Side-chain preferences of a minibinder against an AB hydrolase-1 domain-containing protein

A lone arginine stands among acidic side chains and exposed hydrophobic patches at this site on the target, an AB hydrolase-1 domain-containing protein. A 93-residue minibinder faces it with two helices. All structures and binding effects here are computed, and none has been tested by experiment.

Target sequence: MTFLLIPGAGGSAWYWHRVVALLEQHGERAVAVDLPADDDDADLITYADIASTAVLDADGPLTVVGQSMGALTAPIVAERLPTAALVLLNPMVPRPGESPGQWWATTGQQAAQVAYFREIGLGREEFDFVEDFFHDVPAEVRAEAEKHPEPEQSETPFAGPWPLPDWPDVPTRVLAGREDRLFPLEFQRRVTRERLGLEVEVIPGGHLAALSHPDEVATRLLRAE

Starting binder: SEGLTPEEKEEERVKRMGENLLWIFASLGKEYIEAIKNADSEEEKEKLLEKFEKRVENVLDAAEKKSPSFKEERKKIEESEEFQELMEKVRNA

Co-folded model of the target and the binder:
């Protein structure tokens, strides 16, 4: 099986490196891609072209994995190459004709995030890009992440309508981090049910679960369903 | 790779790249045929065709850059009946 691993904002393949190591230890091929996040001329179609090209030599069908905004790209690849499964990790679940820029408002993400912060007693409403992304990431992994700064994510992939007319005809799973502070679990359940008709699989961890709980993520990816 | 030499393994890998590229081009072709049929002007149709052709070229260029051993297979694909028929279908949409 070849796993294609698509990162979120910043576009760095490094995000996946702990999961790549575990998949390779189980005898699977894993390809994490670098996307041109700081290129204002690169849209989601460009991202899909780059990701598809990275696995052109795959022997057999793919498992395509998209984390966060990488879930905007993953279905496009699955439409283009023989794909056995789509797996979305803490995803932005798109809708045909909706721009990813509109997605935040149309899903009610901000209201859900604020309500979750009140529920868990954080004493603030504003999302902290450092604390709330990394709150469950081990200190040594977080220190290593600081050595791999990500490029600034351009707005280009957020501007136009999501380009597929329908969801690909591919078995799809959604993995939701129990402690995700950007996309709280109940928010992920609601959006996944409404847009895909699916139930999430709950895993431990926050938004960066592939860094904080790579064994759990890899185990779920290796499970055939 | 059962009893295959390194050269034979590379030939199989390159052949798989070509097969997967034809899948990509079929998907791109379907997308652009639909867009061209729905275009509001001959000028828009010409721009869409130019975009399609550029994307096919960009994908082939990227594949060859990533895997230089693909250069000969690329030539075979570009000369193939399957590729030529696909390009013609999009041009005539």

Binder helix 1 runs from target L56, D57 and D59 to the arginine, R80, and its neighbours L81 and P82. Helix 2 meets target I45 and D49. Each variant carries one binder edit and is compared with the parent, the best design up to that point.

1. A63Y enlarges a helix 2 alanine that grazes target T53 and L56. The modelled interaction gets much weaker. No reliable binding arrangement emerges, possibly because the ring has no room so close to the target.

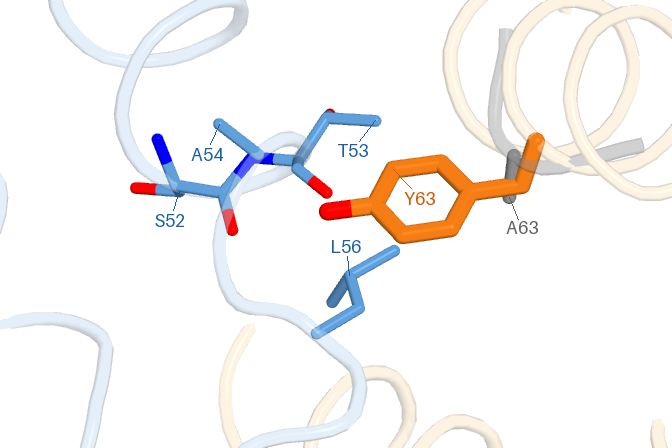
A63Y near target T53 and L56, with the old side chain gray, the new one orange and target residues blue. The close-ups each come from a single predicted structure, whose polar contacts are dashed; a bond that most other predictions lack is treated as absent in the text.

2. R16K replaces a helix 1 arginine that hydrogen-bonds to the backbone of target D57 and rests against D59. The edit is predicted to be damaging, and the binder's placement becomes uncertain. Lysine keeps the charge, so arginine's reach and hydrogen-bonding geometry probably matter.

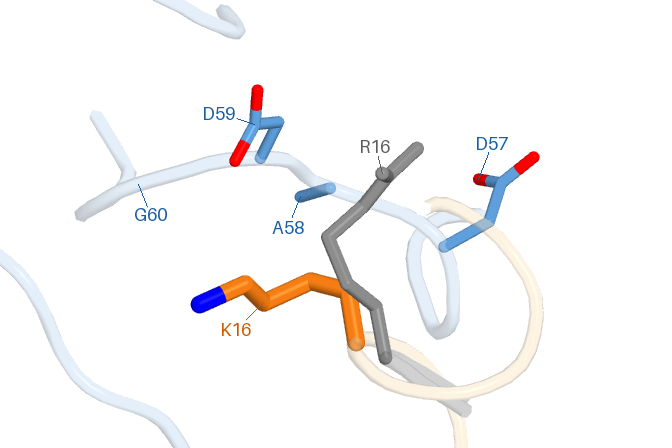
R16K beside target D57, A58 and D59.

3. M17F puts a ring on helix 1 where methionine lies against target L56 and D57. The modelled interaction becomes far weaker, with no dependable pose. Flexible methionine may follow a surface that rigid phenylalanine cannot.

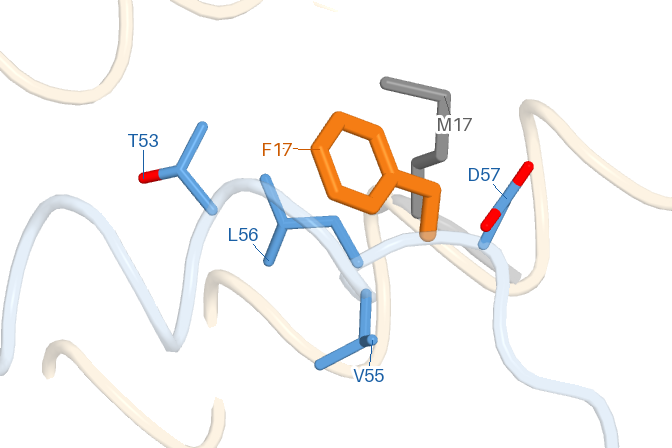
M17F with target T53, L56 and D57.

4. R13V removes a helix 1 arginine that leans on target D57 and forms a salt bridge with it. The edit is predicted to be tolerated, though the parent stays. Valine only brushes D57, suggesting that the bridge contributes little, as is common for exposed ion pairs.

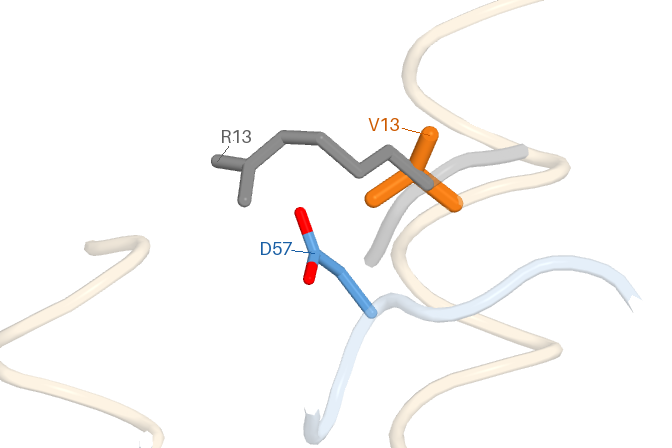
R13V opposite target D57.

5. R55Q neutralizes a helix 2 arginine that touches target I45, pairs with D49 and sits near the like charge of R80. The modelled interaction is about unchanged, and the edit is not kept. Glutamine hydrogen-bonds to D49, while binder K51 gains a salt bridge to target D43. These contacts and reduced repulsion may offset the lost pairing.

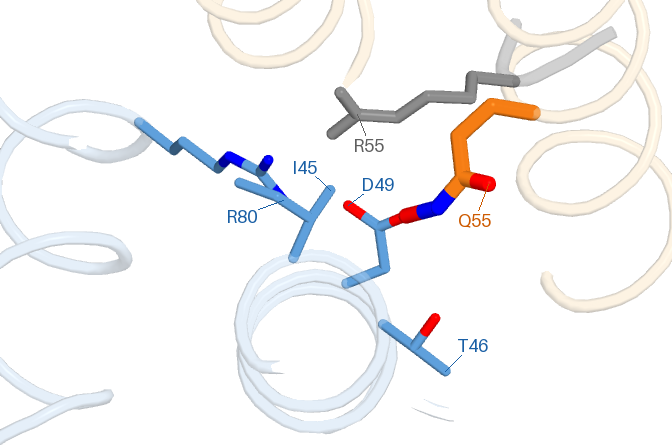
R55Q among target I45, D49 and R80.

6. R55H gives histidine the same position by target I45, D49 and R80. The modelled interaction gets much stronger, and this variant becomes the parent. Histidine fits against target I45 and T46 and hydrogen-bonds to D49. Elsewhere, binder I24 reaches target R80, and binder N20 loses its packing against target L56. Since glutamine also removes the charge, the ring's combination of packing and hydrogen bonding is the likelier explanation.

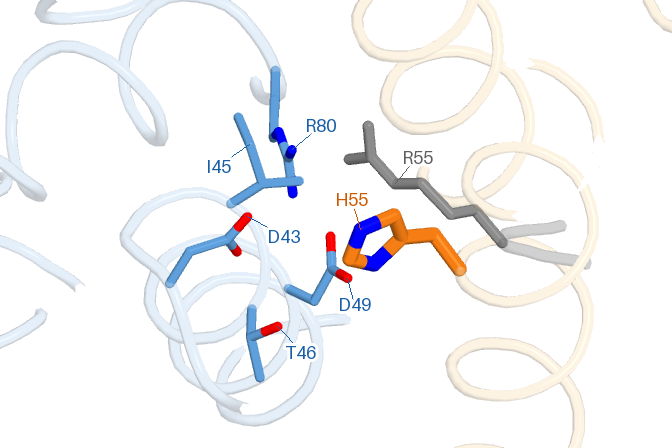
R55H with target I45, T46, D49 and R80.

7. N20D puts an acid in place of a helix 1 asparagine that hydrogen-bonds to the backbone of target L56 and contacts L81. The edit is predicted to be severely damaging, and the binder cannot be placed reliably. Aspartate probably brings an unfavorable charge to a largely hydrophobic spot beside an acidic loop.

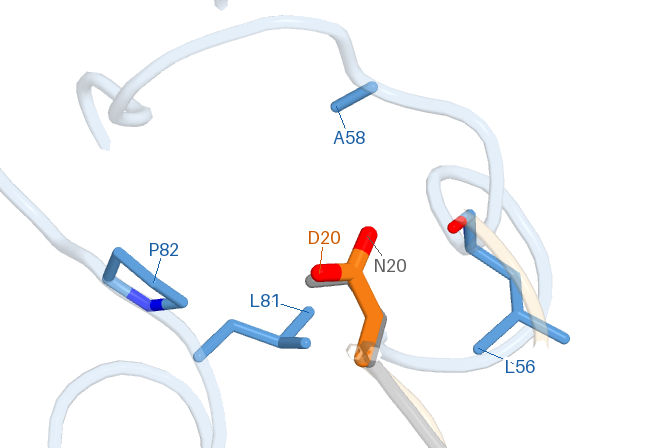
N20D near target L56, A58 and L81.

8. L28F enlarges a helix 1 leucine in light contact with target I45, D49 and R80. A weaker modelled interaction results. The ring lies against R80 and binder S27 gains a hydrogen bond to the backbone of target E79, but binder I24 leaves target S52. The extra bulk may disturb neighbouring packing.

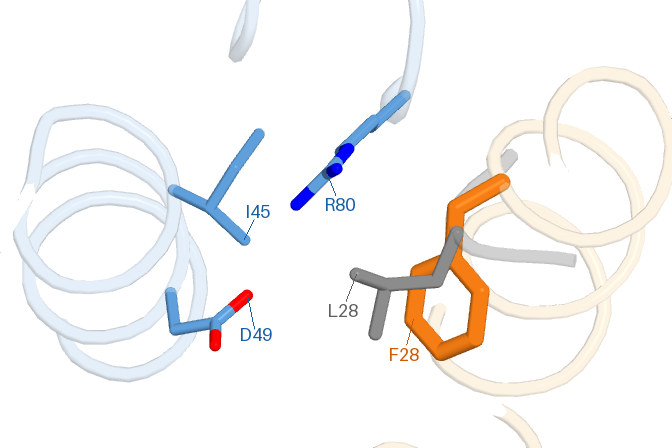
L28F facing target I45, D49 and R80.

9. L28R replaces that same leucine, at the edge of target I45, D49 and R80, with a positive side chain. The modelled interaction gets far weaker. Arginine contacts I45 and forms a salt bridge with D49, but approaches R80. The binder shifts, and its R16 and M17 lose contacts with the target's L56 to D59 loop. Size and repulsion plausibly outweigh the new bridge.

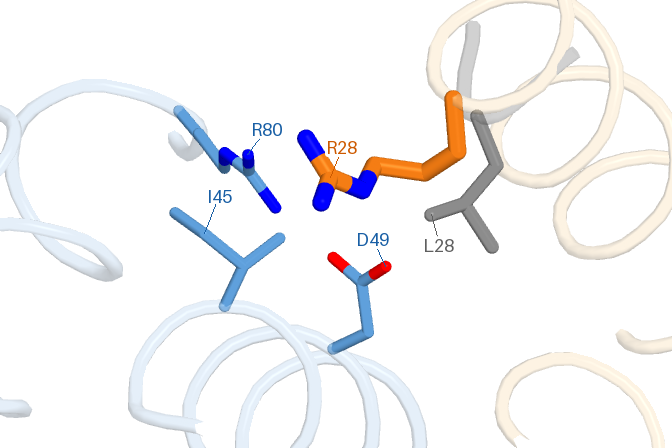
L28R alongside target I45, D49 and R80.

10. N20I places a branched hydrophobic residue where asparagine meets target L81 and the L56 backbone. This is predicted to be highly damaging. The pose moves, isoleucine lands on target I50 and T53, and binder R13 and R16 lose their bonds to target D57. Isoleucine's side chain cannot hydrogen-bond and apparently offers no compensating fit at the original spot.

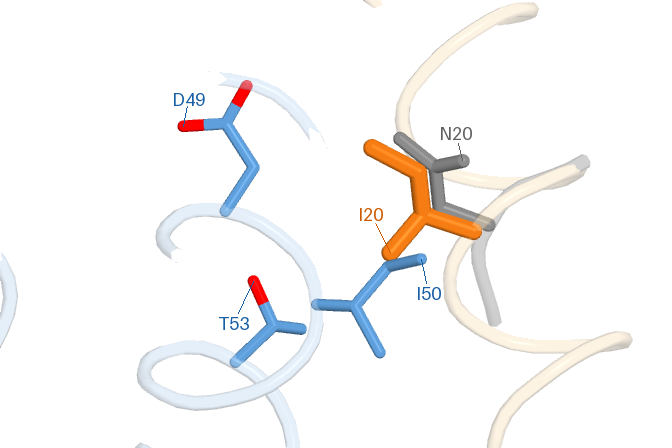
N20I with target D49, I50 and T53.

11. H55L swaps out the histidine that sits against target I45 and T46 and hydrogen-bonds to D49. The modelled interaction is much weaker, leaving no trustworthy pose. The target's D49 likely needs a polar partner here, which arginine, glutamine and histidine all supply.

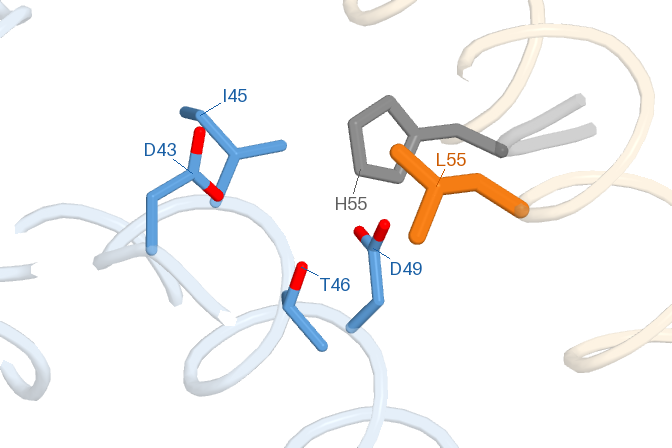
H55L beside target I45, T46 and D49.

12. Y32F removes the hydroxyl from a helix 1 tyrosine with no consistent target contact. The edit is predicted to be advantageous and is carried forward. Phenylalanine only skims target I45, so the contacts do not explain the gain.

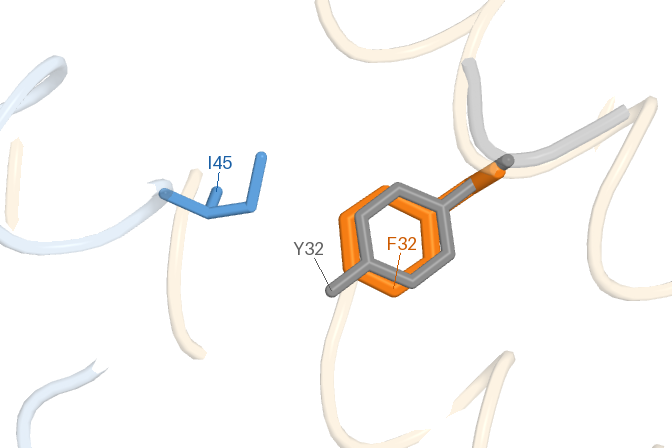
Y32F near target I45.

13. L21V shortens a helix 1 leucine resting on target L56. The modelled interaction holds about level, and the parent is retained. Valine still reaches L56, while binder L28 settles against target R80, and binder V59 and A62 against target T53. Small packing adjustments may make up for the lost volume.

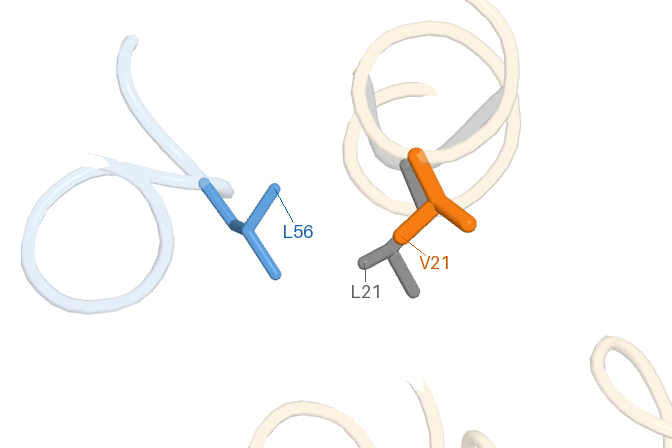
L21V opposite target L56.

14. E31L replaces a helix 1 glutamate that forms a salt bridge with target R80. The modelled interaction gets stronger, making this the new parent. Leucine lies against target L164, and covering that hydrophobic loop residue is probably worth more than the ion pair.

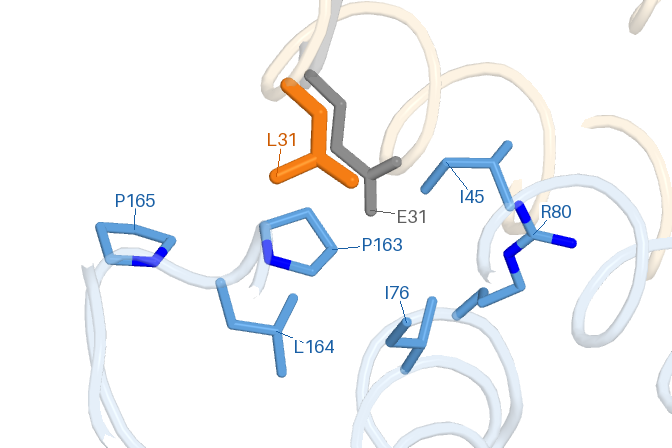
E31L among target R80, P163, L164 and P165.

15. N20W puts a large aromatic side chain in place of the asparagine's contacts with target L56 and L81, whereas A63H concerns the helix 2 alanine that grazes target T53 and L56; this variant carries A63H alone. The edit is predicted to be very damaging, and no settled pose is found. As with tyrosine, the ring is probably too large for the space.

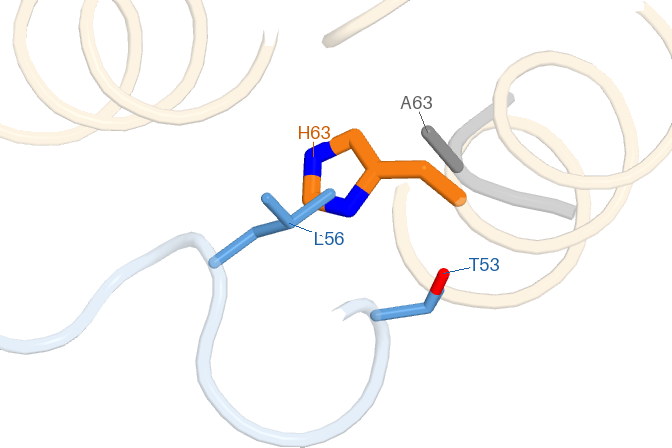
A63H next to target T53 and L56.

16. N20W replaces the asparagine that contacts target L81 and the L56 backbone. It is predicted to be tolerated, but is not carried forward. Tryptophan spreads over target L56, A58, L62, L81 and P82. Binder S27 gains a hydrogen bond to target E79, and binder L31 reaches target I45 and P163, while binder R13 and R16 lose their bonds to target D57. Broad packing seems to repay the lost polar contacts in a way the smaller isoleucine cannot.

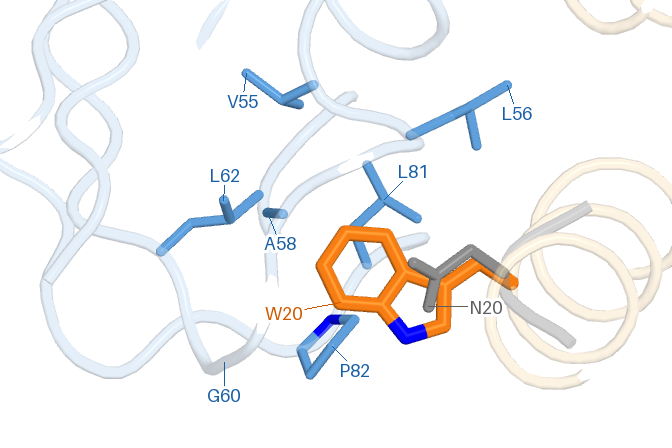
N20W with target L56, A58, L62, L81 and P82.

The best design combines R55H, Y32F and E31L. Its interface is confidently predicted, and its modelled interaction is much stronger than that of the start.

Final binder: SEGLTPEEKEEERVKRMGENLLWIFASLGKLFIEAIKNADSEEEKEKLLEKFEKHVENVLDAAEKKSPSFKEERKKIEESEEFQELMEKVRNA

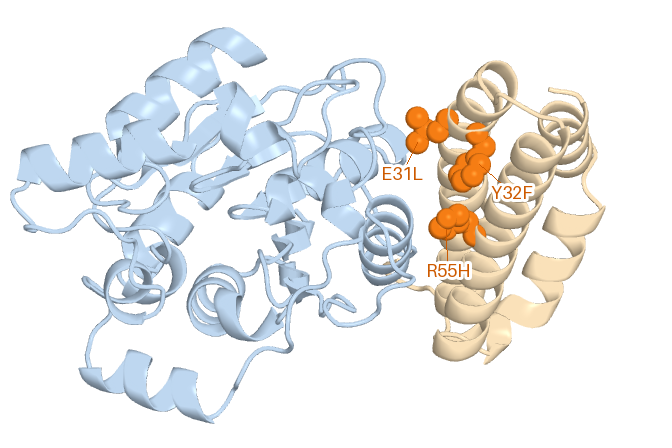
The final complex, with the target pale blue, the binder pale orange and the side chains that differ from the start as orange spheres.

On helix 2, the predictions favor histidine at binder position 55, where it can both pack against target I45 and T46 and hydrogen-bond to D49. Alanine is preferred over either ring tried at 63. In the final model, binder K51, V59 and K66 also meet target D43, D49 and the A54 backbone, respectively, though no variant tests them.

On helix 1, the predictions favor arginine at 16 and flexible methionine at 17 against the target's L56 to D59 loop. Position 20 suits a hydrogen-bonding asparagine or a broadly packing tryptophan. Leucine is preferred at 28 and at 31, where it covers target L164, and phenylalanine is preferred to tyrosine at 32. Positions 13 and 21 accept valine, while binder I24 and S27 provide untested packing around target R80.

The choices the predictions disfavor are rings at binder positions 17, 28 and 63, lysine at 16, aspartate or isoleucine at 20, arginine at 28 and leucine at 55. Across this charged site, they reward a close fit and suitable hydrogen bonds more consistently than salt bridges.